Student: Which surface of the target does this minibinder cover? The target comes from membrane-associated guanylate kinase, WW and PDZ domain-containing protein 3-like.

Target sequence: PNTRDLDVFLRKQESGFGFRVLGGDGPDQSIYIGAIIPLGAAEKDGRLRAADELMCIDGIPVRGKSHKQVLDLMTTAARNGHVLLTVRRKIFCE

Starting binder: MMTFDELLEKLEGDGEKSIRIRFRKEDAERVFRALDEFMREYRVGPPMVESEGDEYVYVSTALSERDLRALLEYLRERGLDRALRFRPYPE

The two are predicted to dock like this:
Amino acid sequence: PNTRDLDVFLRKQESGFGFRVLGGDGPDQSIYIGAIIPLGAAEKDGRLRAADELMCIDGIPVRGKSHKQVLDLMTTAARNGHVLLTVRRKIFCE
Amino acid sequence: MMTFDELLEKLEGDGEKSIRIRFRKEDAERVFRALDEFMREYRVGPPMVESEGDEYVYVSTALSERDLRALLEYLRERGLDRALRFRPYPE
């Protein structure tokens, strides 16, 4: 399967970064971008897509982390006012 | 999971709380709409991590106790208090 990693940098707006994270709550569960909130920072930026697999938050791998640990990483990013996300996107070539 | 009123009783300070919110899938559109509206109106943007089971949706989030009380009041005004159950972290 073809995938591509990309880095997306977002600055926080009044209503946050403008996306929600989705995934199972366990060490072997993948974590994805679940929703892009309309009119939010992620939508205005335009690079994130729902279903992108979340690989890193601010350079820290999310593989093996619980939902609470991921929440803590995002909370730290929100306090910093910005976040660098590394996501993995499936490429459907013809 | 605790009820809306039980959570309010545990908000005794002004620190940050991490919580997990549970609601039925059939309520998800209403709940997420209210959450998005709250964030815009009150100018708060807590991070959210969601998961779905067979029957329920779960959202984990973190915000100050002040903002959490405001969120709970907002949700009560929209009739969502009975649709929601909560679990603070740590239990």
């Amino acid at each position: 399967p073809n995938t591509r990693d990309l880095d997306v940098f977002l600055r926080k707006q009044e209503s946050g970064f403008g996306f929600r994270v989705l995934g199972g709550d366990g060490p072997d569960q993948s974590i994805y971008i679940g929703a892009i909130i309309p009119l939010g920072a992620a939508e205005k930026d335009g690079r994130l897509r729902a279903a992108d697999e979340l690989m890193c938050i601010d350079g820290i791998p999310v593989r093996g982390k619980s939902h609470k640990q991921v929440l803590d990483l995002m909370t730290t990013a929100a306090r910093n006012g910005h976040v660098l996300l590394t996501v993995r996107r499936k490429i459907f070539c013809e | 999971m605790m009820t809306f009123d039980e959570l309010l009783e545990k908000l005794e300070g002004d620190g940050e709380k991490s919580i997990r919110i549970r609601f039925r899938k059939e309520d998800a559109e209403r709940v997420f709409r209210a959450l998005d509206e709250f964030m815009r109106e009150y100018r708060v943007g807590p991070p959210m991590v969601e998961s779905e089971g067979d029957e329920y949706v779960y959202v984990s989030t973190a915000l100050s106790e002040r903002d959490l009380r405001a969120l709970l009041e907002y949700l009560r005004e929209r009739g969502l208090d009975r649709a929601l159950r909560f679990r603070p972290y740590p239990e």

Tutor: It covers a groove between a strand and a helix, plus nearby loops. All structures and outcomes here are computed, with no experiment behind them. The binder's second strand, through M48, V49 and E50, runs along target R20 to G23. Binder P47 and V49 face the helix bearing target H67, L71 and M74, while binder F32 and D36 meet target R20.

Student: For the first trial, what would you expect P47T, M48I and V49Q to do to binding?

Tutor: Probably weaken it greatly. Binder P47 and V49 originally cover nonpolar groove residues, including target L71, and M48 rests against target R20. The variant has no reliable placement. Putting polar groups in that groove may be costly, but no substitution is isolated.

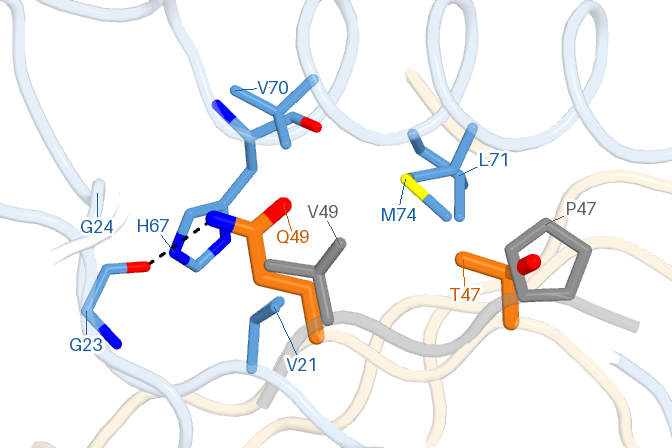
Binder V49Q and P47T near target V21, H67, L71 and M74, with old side chains gray, new ones orange and target residues blue. These views use one predicted model apiece and draw its polar contacts as dashes; only those that persist from model to model count as bonds in the text.

Student: Would R43M with Y89D be a gain or a loss?

Tutor: A large predicted loss. Both sit in binder loops: R43 forms a salt bridge with target E14, and Y89 leans on target K68. Removing the charge and the ring plausibly loosens both sites, though the new contacts are uncertain.

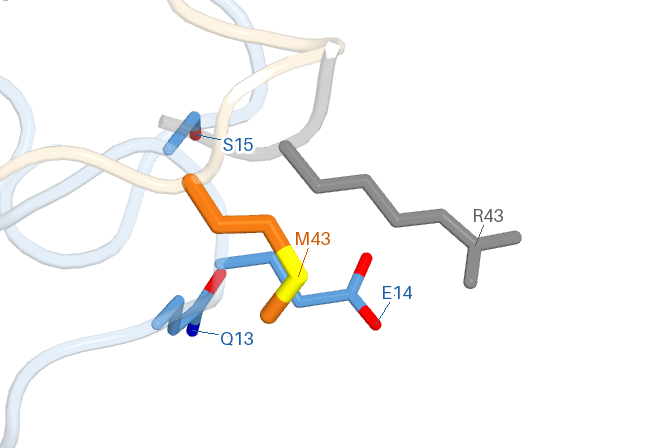
Binder R43M, overlaid on the earlier pose, near target Q13, E14 and S15.

Student: How does M48Y with S60Y compare with the current lead, our starting design?

Tutor: It probably underperforms. Binder Y48 still touches target R20 but loses the backbone hydrogen bond to target V21. On the third strand, Y60 reaches target H67, where serine only grazed target L71. Poorer strand pairing may outweigh that addition.

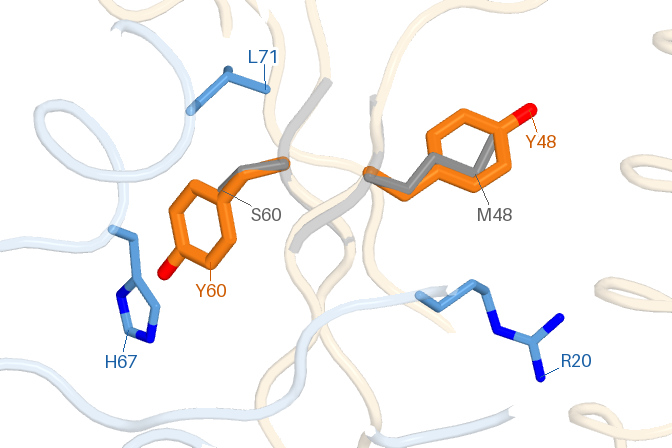
Binder M48Y and S60Y with target R20, H67 and L71.

Student: Following S18A, D36W and V44N, how does the binder fare?

Tutor: It is predicted to bind far worse. Binder S18 originally contacts target K68, V44 skims a target loop, and helical D36 pairs with target R20. Tryptophan cannot keep that salt bridge, but without a dependable pose the cause stays open.

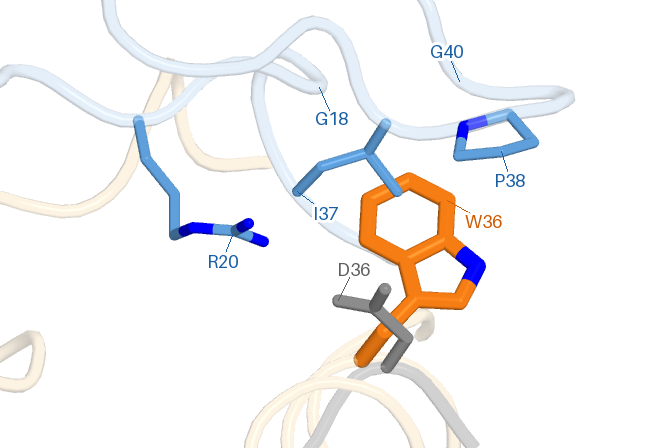
Binder D36W, overlaid on the earlier pose, near target R20, I37 and P38.

Student: With F32Y and S51Y, does the binder become less sticky?

Tutor: Yes, in the prediction. Binder Y32 meets target R20 as phenylalanine did. On the second strand, Y51 lies against target G24 and D25, where serine made little contact, while binder S18 leaves target K68. These contacts don't clearly explain the decline.

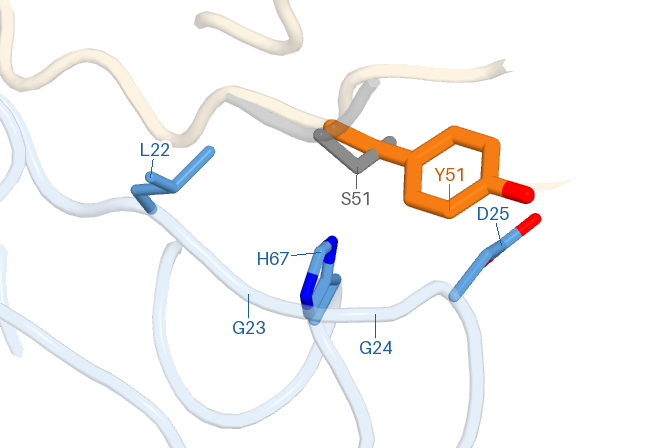
Binder S51Y beside target G23, G24 and D25.

Student: What should M48P and E50V do to binding strength?

Tutor: Probably reduce it sharply. Both binder positions keep their backbone hydrogen bonds, but V50 gives up the salt bridge to target R20. Proline also restricts the backbone and lacks an amide hydrogen, so it may strain this strand. This pair alone cannot separate the effects.

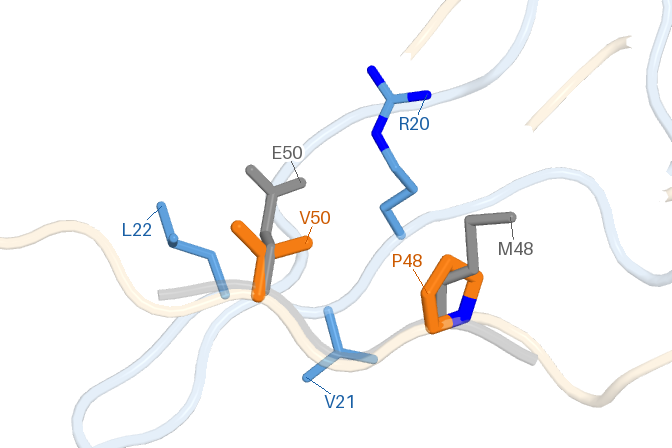
Binder E50V and M48P along target R20, V21 and L22.

Student: Are V44Y, G45S and M48E together a gain or a loss?

Tutor: A heavy computed loss, with no trustworthy pose. Binder V44 and G45 originally brush the loop around target E14, where larger side chains might crowd. E48 puts a charge where methionine lay against target R20, and the opposite charges bring no evident rescue.

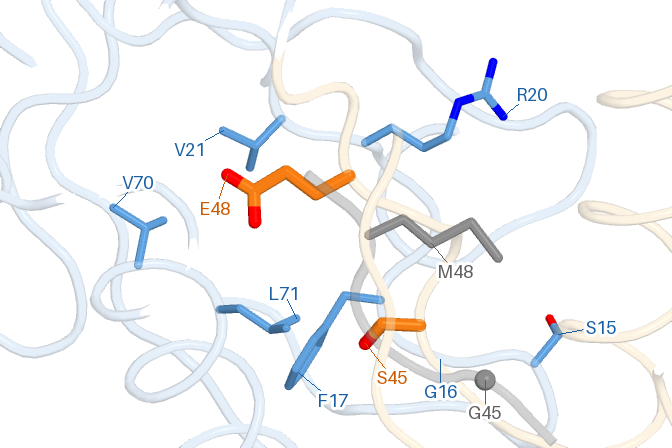
Binder G45S and M48E, overlaid on the earlier pose, near target S15, G16 and R20.

Student: How do you evaluate R20E with F32W?

Tutor: It probably falls far below the current lead. The binder's own R20, on its first strand, pairs with target D25, which glutamate could repel. Binder F32 sits against target R20, where tryptophan might be too bulky. The variant's placement is too uncertain to check either idea.

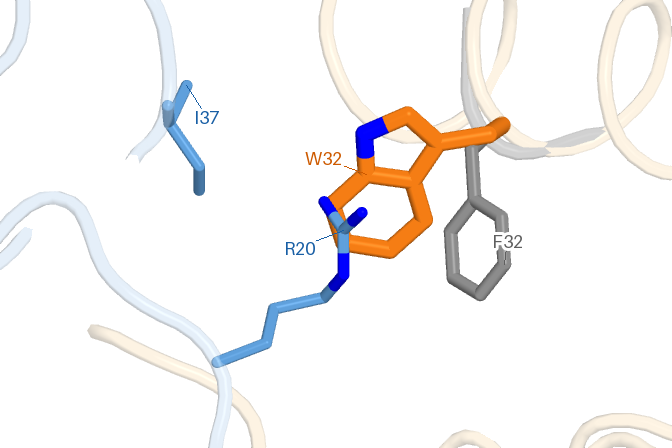
Binder F32W, overlaid on the earlier pose, near target R20 and I37.

Student: After R43N and Y89D, how does binding compare?

Tutor: It is modelled as worse. Binder N43 still touches target E14 but without the salt bridge, and D89 loses tyrosine's contact with target K68. An acid near a lysine does not automatically pair with it.

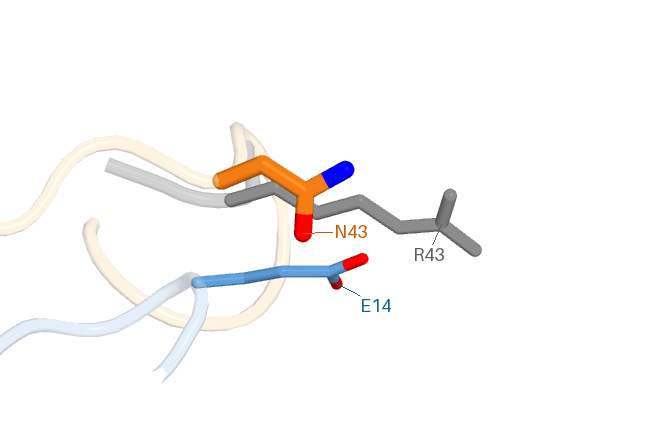
Binder R43N beside target E14.

Student: Do D36Q, E50Q and T61I make it less sticky?

Tutor: No, it is predicted to be about equally sticky, so the current lead stays. Both glutamines replace salt bridges to target R20 with hydrogen bonds, and Q36 adds contact with target I37. Binder position 61 still only grazes target L71. Apparently the target's arginine can accept neutral partners.

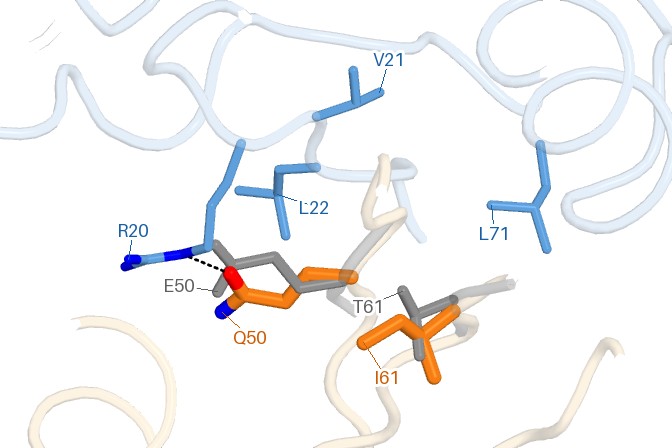
Binder E50Q and T61I with target R20, L22 and L71.

Student: What would you expect from M48L and E50R?

Tutor: Probably weaker binding. Binder L48 preserves methionine's contacts. R50 keeps the strand pairing but replaces the salt bridge with a positive charge near target R20, which also loses contact with binder F32. Repulsion is a reasonable inference.

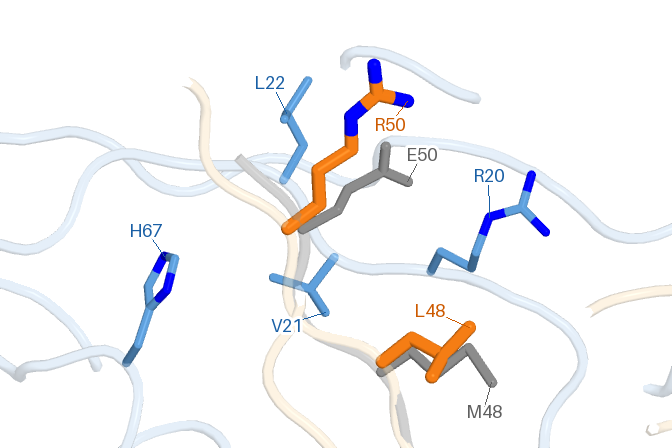
Binder E50R and M48L near target R20, V21 and L22.

Student: Would V44N with V49Q be a gain or a loss?

Tutor: A large loss, as modelled. Binder position 44 stays peripheral. Q49 keeps target V21 and H67, trades target L71 for V70, and hydrogen-bonds to the backbone of target G23. That bond may not repay the cost of stripping water from an amide in a greasy groove.

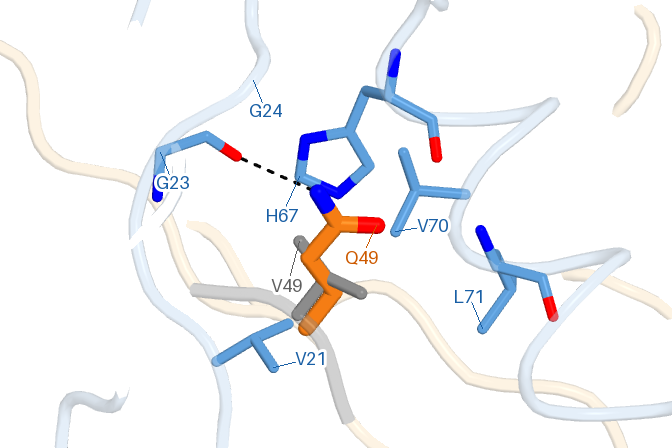
Binder V49Q among target V21, G23, H67, V70 and L71.

Student: How do M39Q, G45N and S60E measure up against the current lead?

Tutor: They probably underperform it badly. Binder N45 and E60, at formerly marginal positions, gain hydrogen bonds to the backbones of target S15 and K68, respectively. However, helical Q39 loses methionine's faint contacts, and binder F32 leaves target R20. The size of the drop isn't obvious from this.

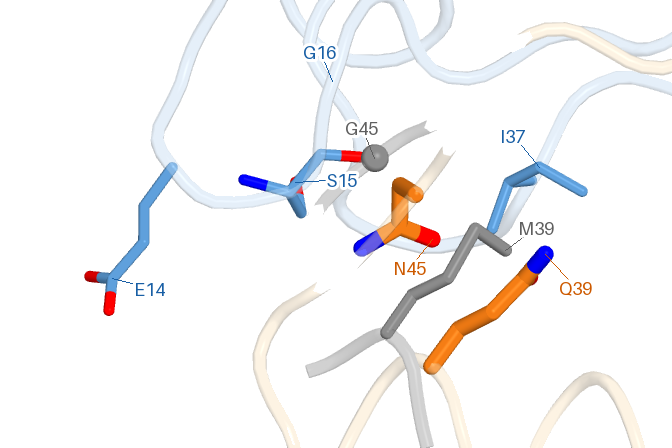
Binder G45N and M39Q near target E14, S15 and I37.

Student: Following R40T, G45T and M48L, how does it bind?

Tutor: Far worse, by prediction, and without a settled pose. Binder R40 and G45 originally skim target S15, and M48 lies on target R20. Each variant replacing G45 fares poorly, suggesting that this loop needs glycine's flexibility, although other substitutions always accompany it.

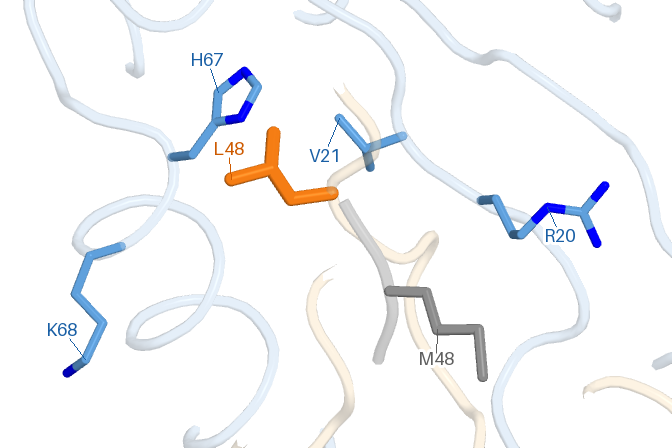
Binder M48L, overlaid on the earlier pose, near target R20 and V21.

Student: With M48L and E50V, does it become less sticky?

Tutor: No, it is predicted to be stickier, and this becomes the current lead. Both residues retain their strand pairing. Binder V50 exchanges the salt bridge for packing against target R20 and still covers target L22. Binder D36, P47 and E52 gain contacts with target I37, A78 and L22, respectively.

The earlier pairs now help. With V50 fixed, leucine at 48 does far better than proline; with L48 fixed, valine at 50 beats arginine. Valine's preference for strands and its fit against the arginine's nonpolar stem may explain its advantage.

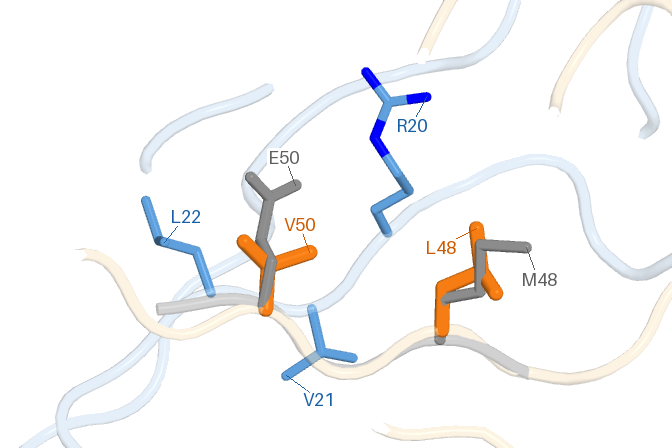
Binder E50V and M48L against target R20, V21 and L22.

Student: What would adding M39L, R40A and Y89L do?

Tutor: Probably weaken binding greatly. In the current lead, Y89 touches target K68 and L71 and hydrogen-bonds to the K68 backbone. Leucine keeps only the K68 packing. Binder positions 39 and 40 hardly engage the target, but binder V44 and G45 lose backbone bonds to target E14, so the damage may be spread out.

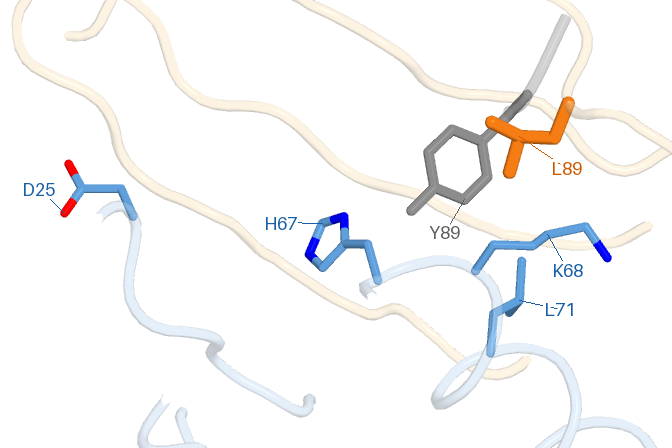
Binder Y89L near target H67, K68 and L71.

Student: Would M39A, V57S and S60D be a gain or a loss?

Tutor: A predicted gain, and all three join L48 and V50 in the current lead. Binder A39 settles against target S15, which methionine only brushed, perhaps because a smaller residue lets the helix approach. On the third strand, position 57 remains out of contact and D60 lightly meets target H67 and L71. Binder S18 regains target K68, while Y89 loses target L71. No single substitution can take the credit.

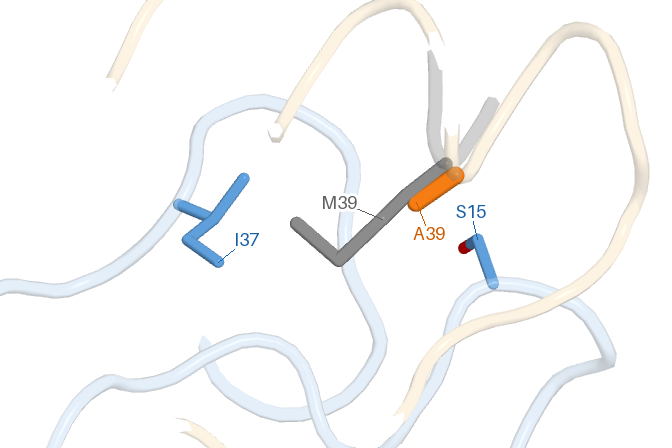
Binder M39A with target S15 and I37.

Student: How does P47I with G53K compare with that design?

Tutor: It probably underperforms by a wide margin. Binder P47 rests on target M74 and A78, whereas isoleucine meets target F19, V21 and M74. Binder position 53 has no steady contact either way. Binder A39 loses target S15 and G45 loses its bond to target E14, suggesting that proline helps hold the loop in shape.

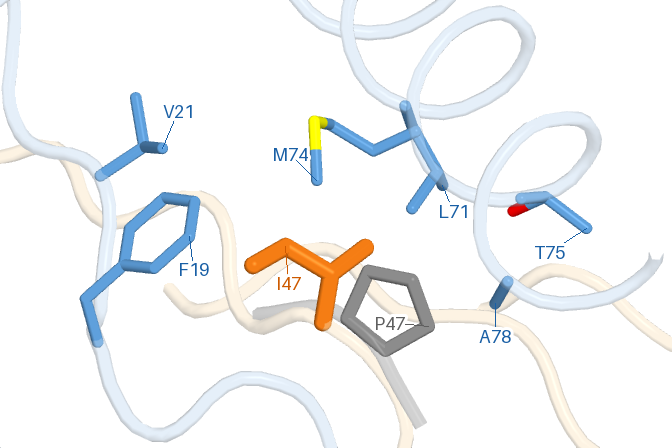
Binder P47I among target F19, V21, M74 and A78.

Student: And how is binding following E16S and V50L?

Tutor: It is expected to be worse. On the binder's first strand, S16 loses the salt bridge to target R79. L50 keeps valine's contacts, though binder P47 slips off target A78. The missing charge pair is a plausible cause, but leucine's bulk could contribute.

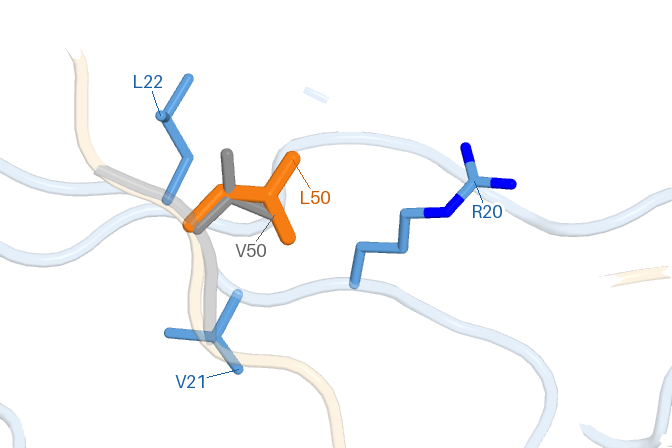
Binder V50L beside target R20, V21 and L22.

Student: Which design is best overall?

Tutor: The one carrying M39A, M48L, E50V, V57S and S60D. It is predicted to be far better than the start, with a confidently modelled interface.

Its sequence: MMTFDELLEKLEGDGEKSIRIRFRKEDAERVFRALDEFAREYRVGPPLVVSEGDEYSYVDTALSERDLRALLEYLRERGLDRALRFRPYPE

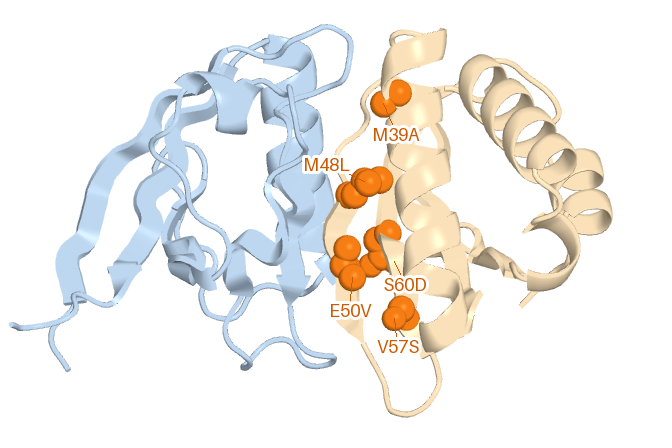
The whole final complex, with the target pale blue, the binder pale orange and side chains that differ from the start as orange spheres.

Student: So what does this target want from a binder?

Tutor: The predictions favor a strand paired with the backbone of target V21 and G23 and bearing moderately sized nonpolar side chains. Binder L48 and V50 lie against target R20, V49 sits among target V21, H67 and L71, and the preceding P47 covers target M74 and A78.

Around that core, they favor keeping the charge pairs of binder E16 with target R79 and binder R43 with target E14. Binder F32 and D36 flank target R20, though glutamine at 36 is tolerated in one combination. Tyrosine at binder 89 suits target K68, and small residues at binder 39 and 45 appear to suit the target's E14 and S15 loop.

They disfavor proline at binder 48 and arginine at 50. Less certainly, since these come with other substitutions, they also disfavor glutamine at 49, larger rings at 32, and replacing G45 or P47. Extra hydrogen bonds alone are no assurance of better predicted binding.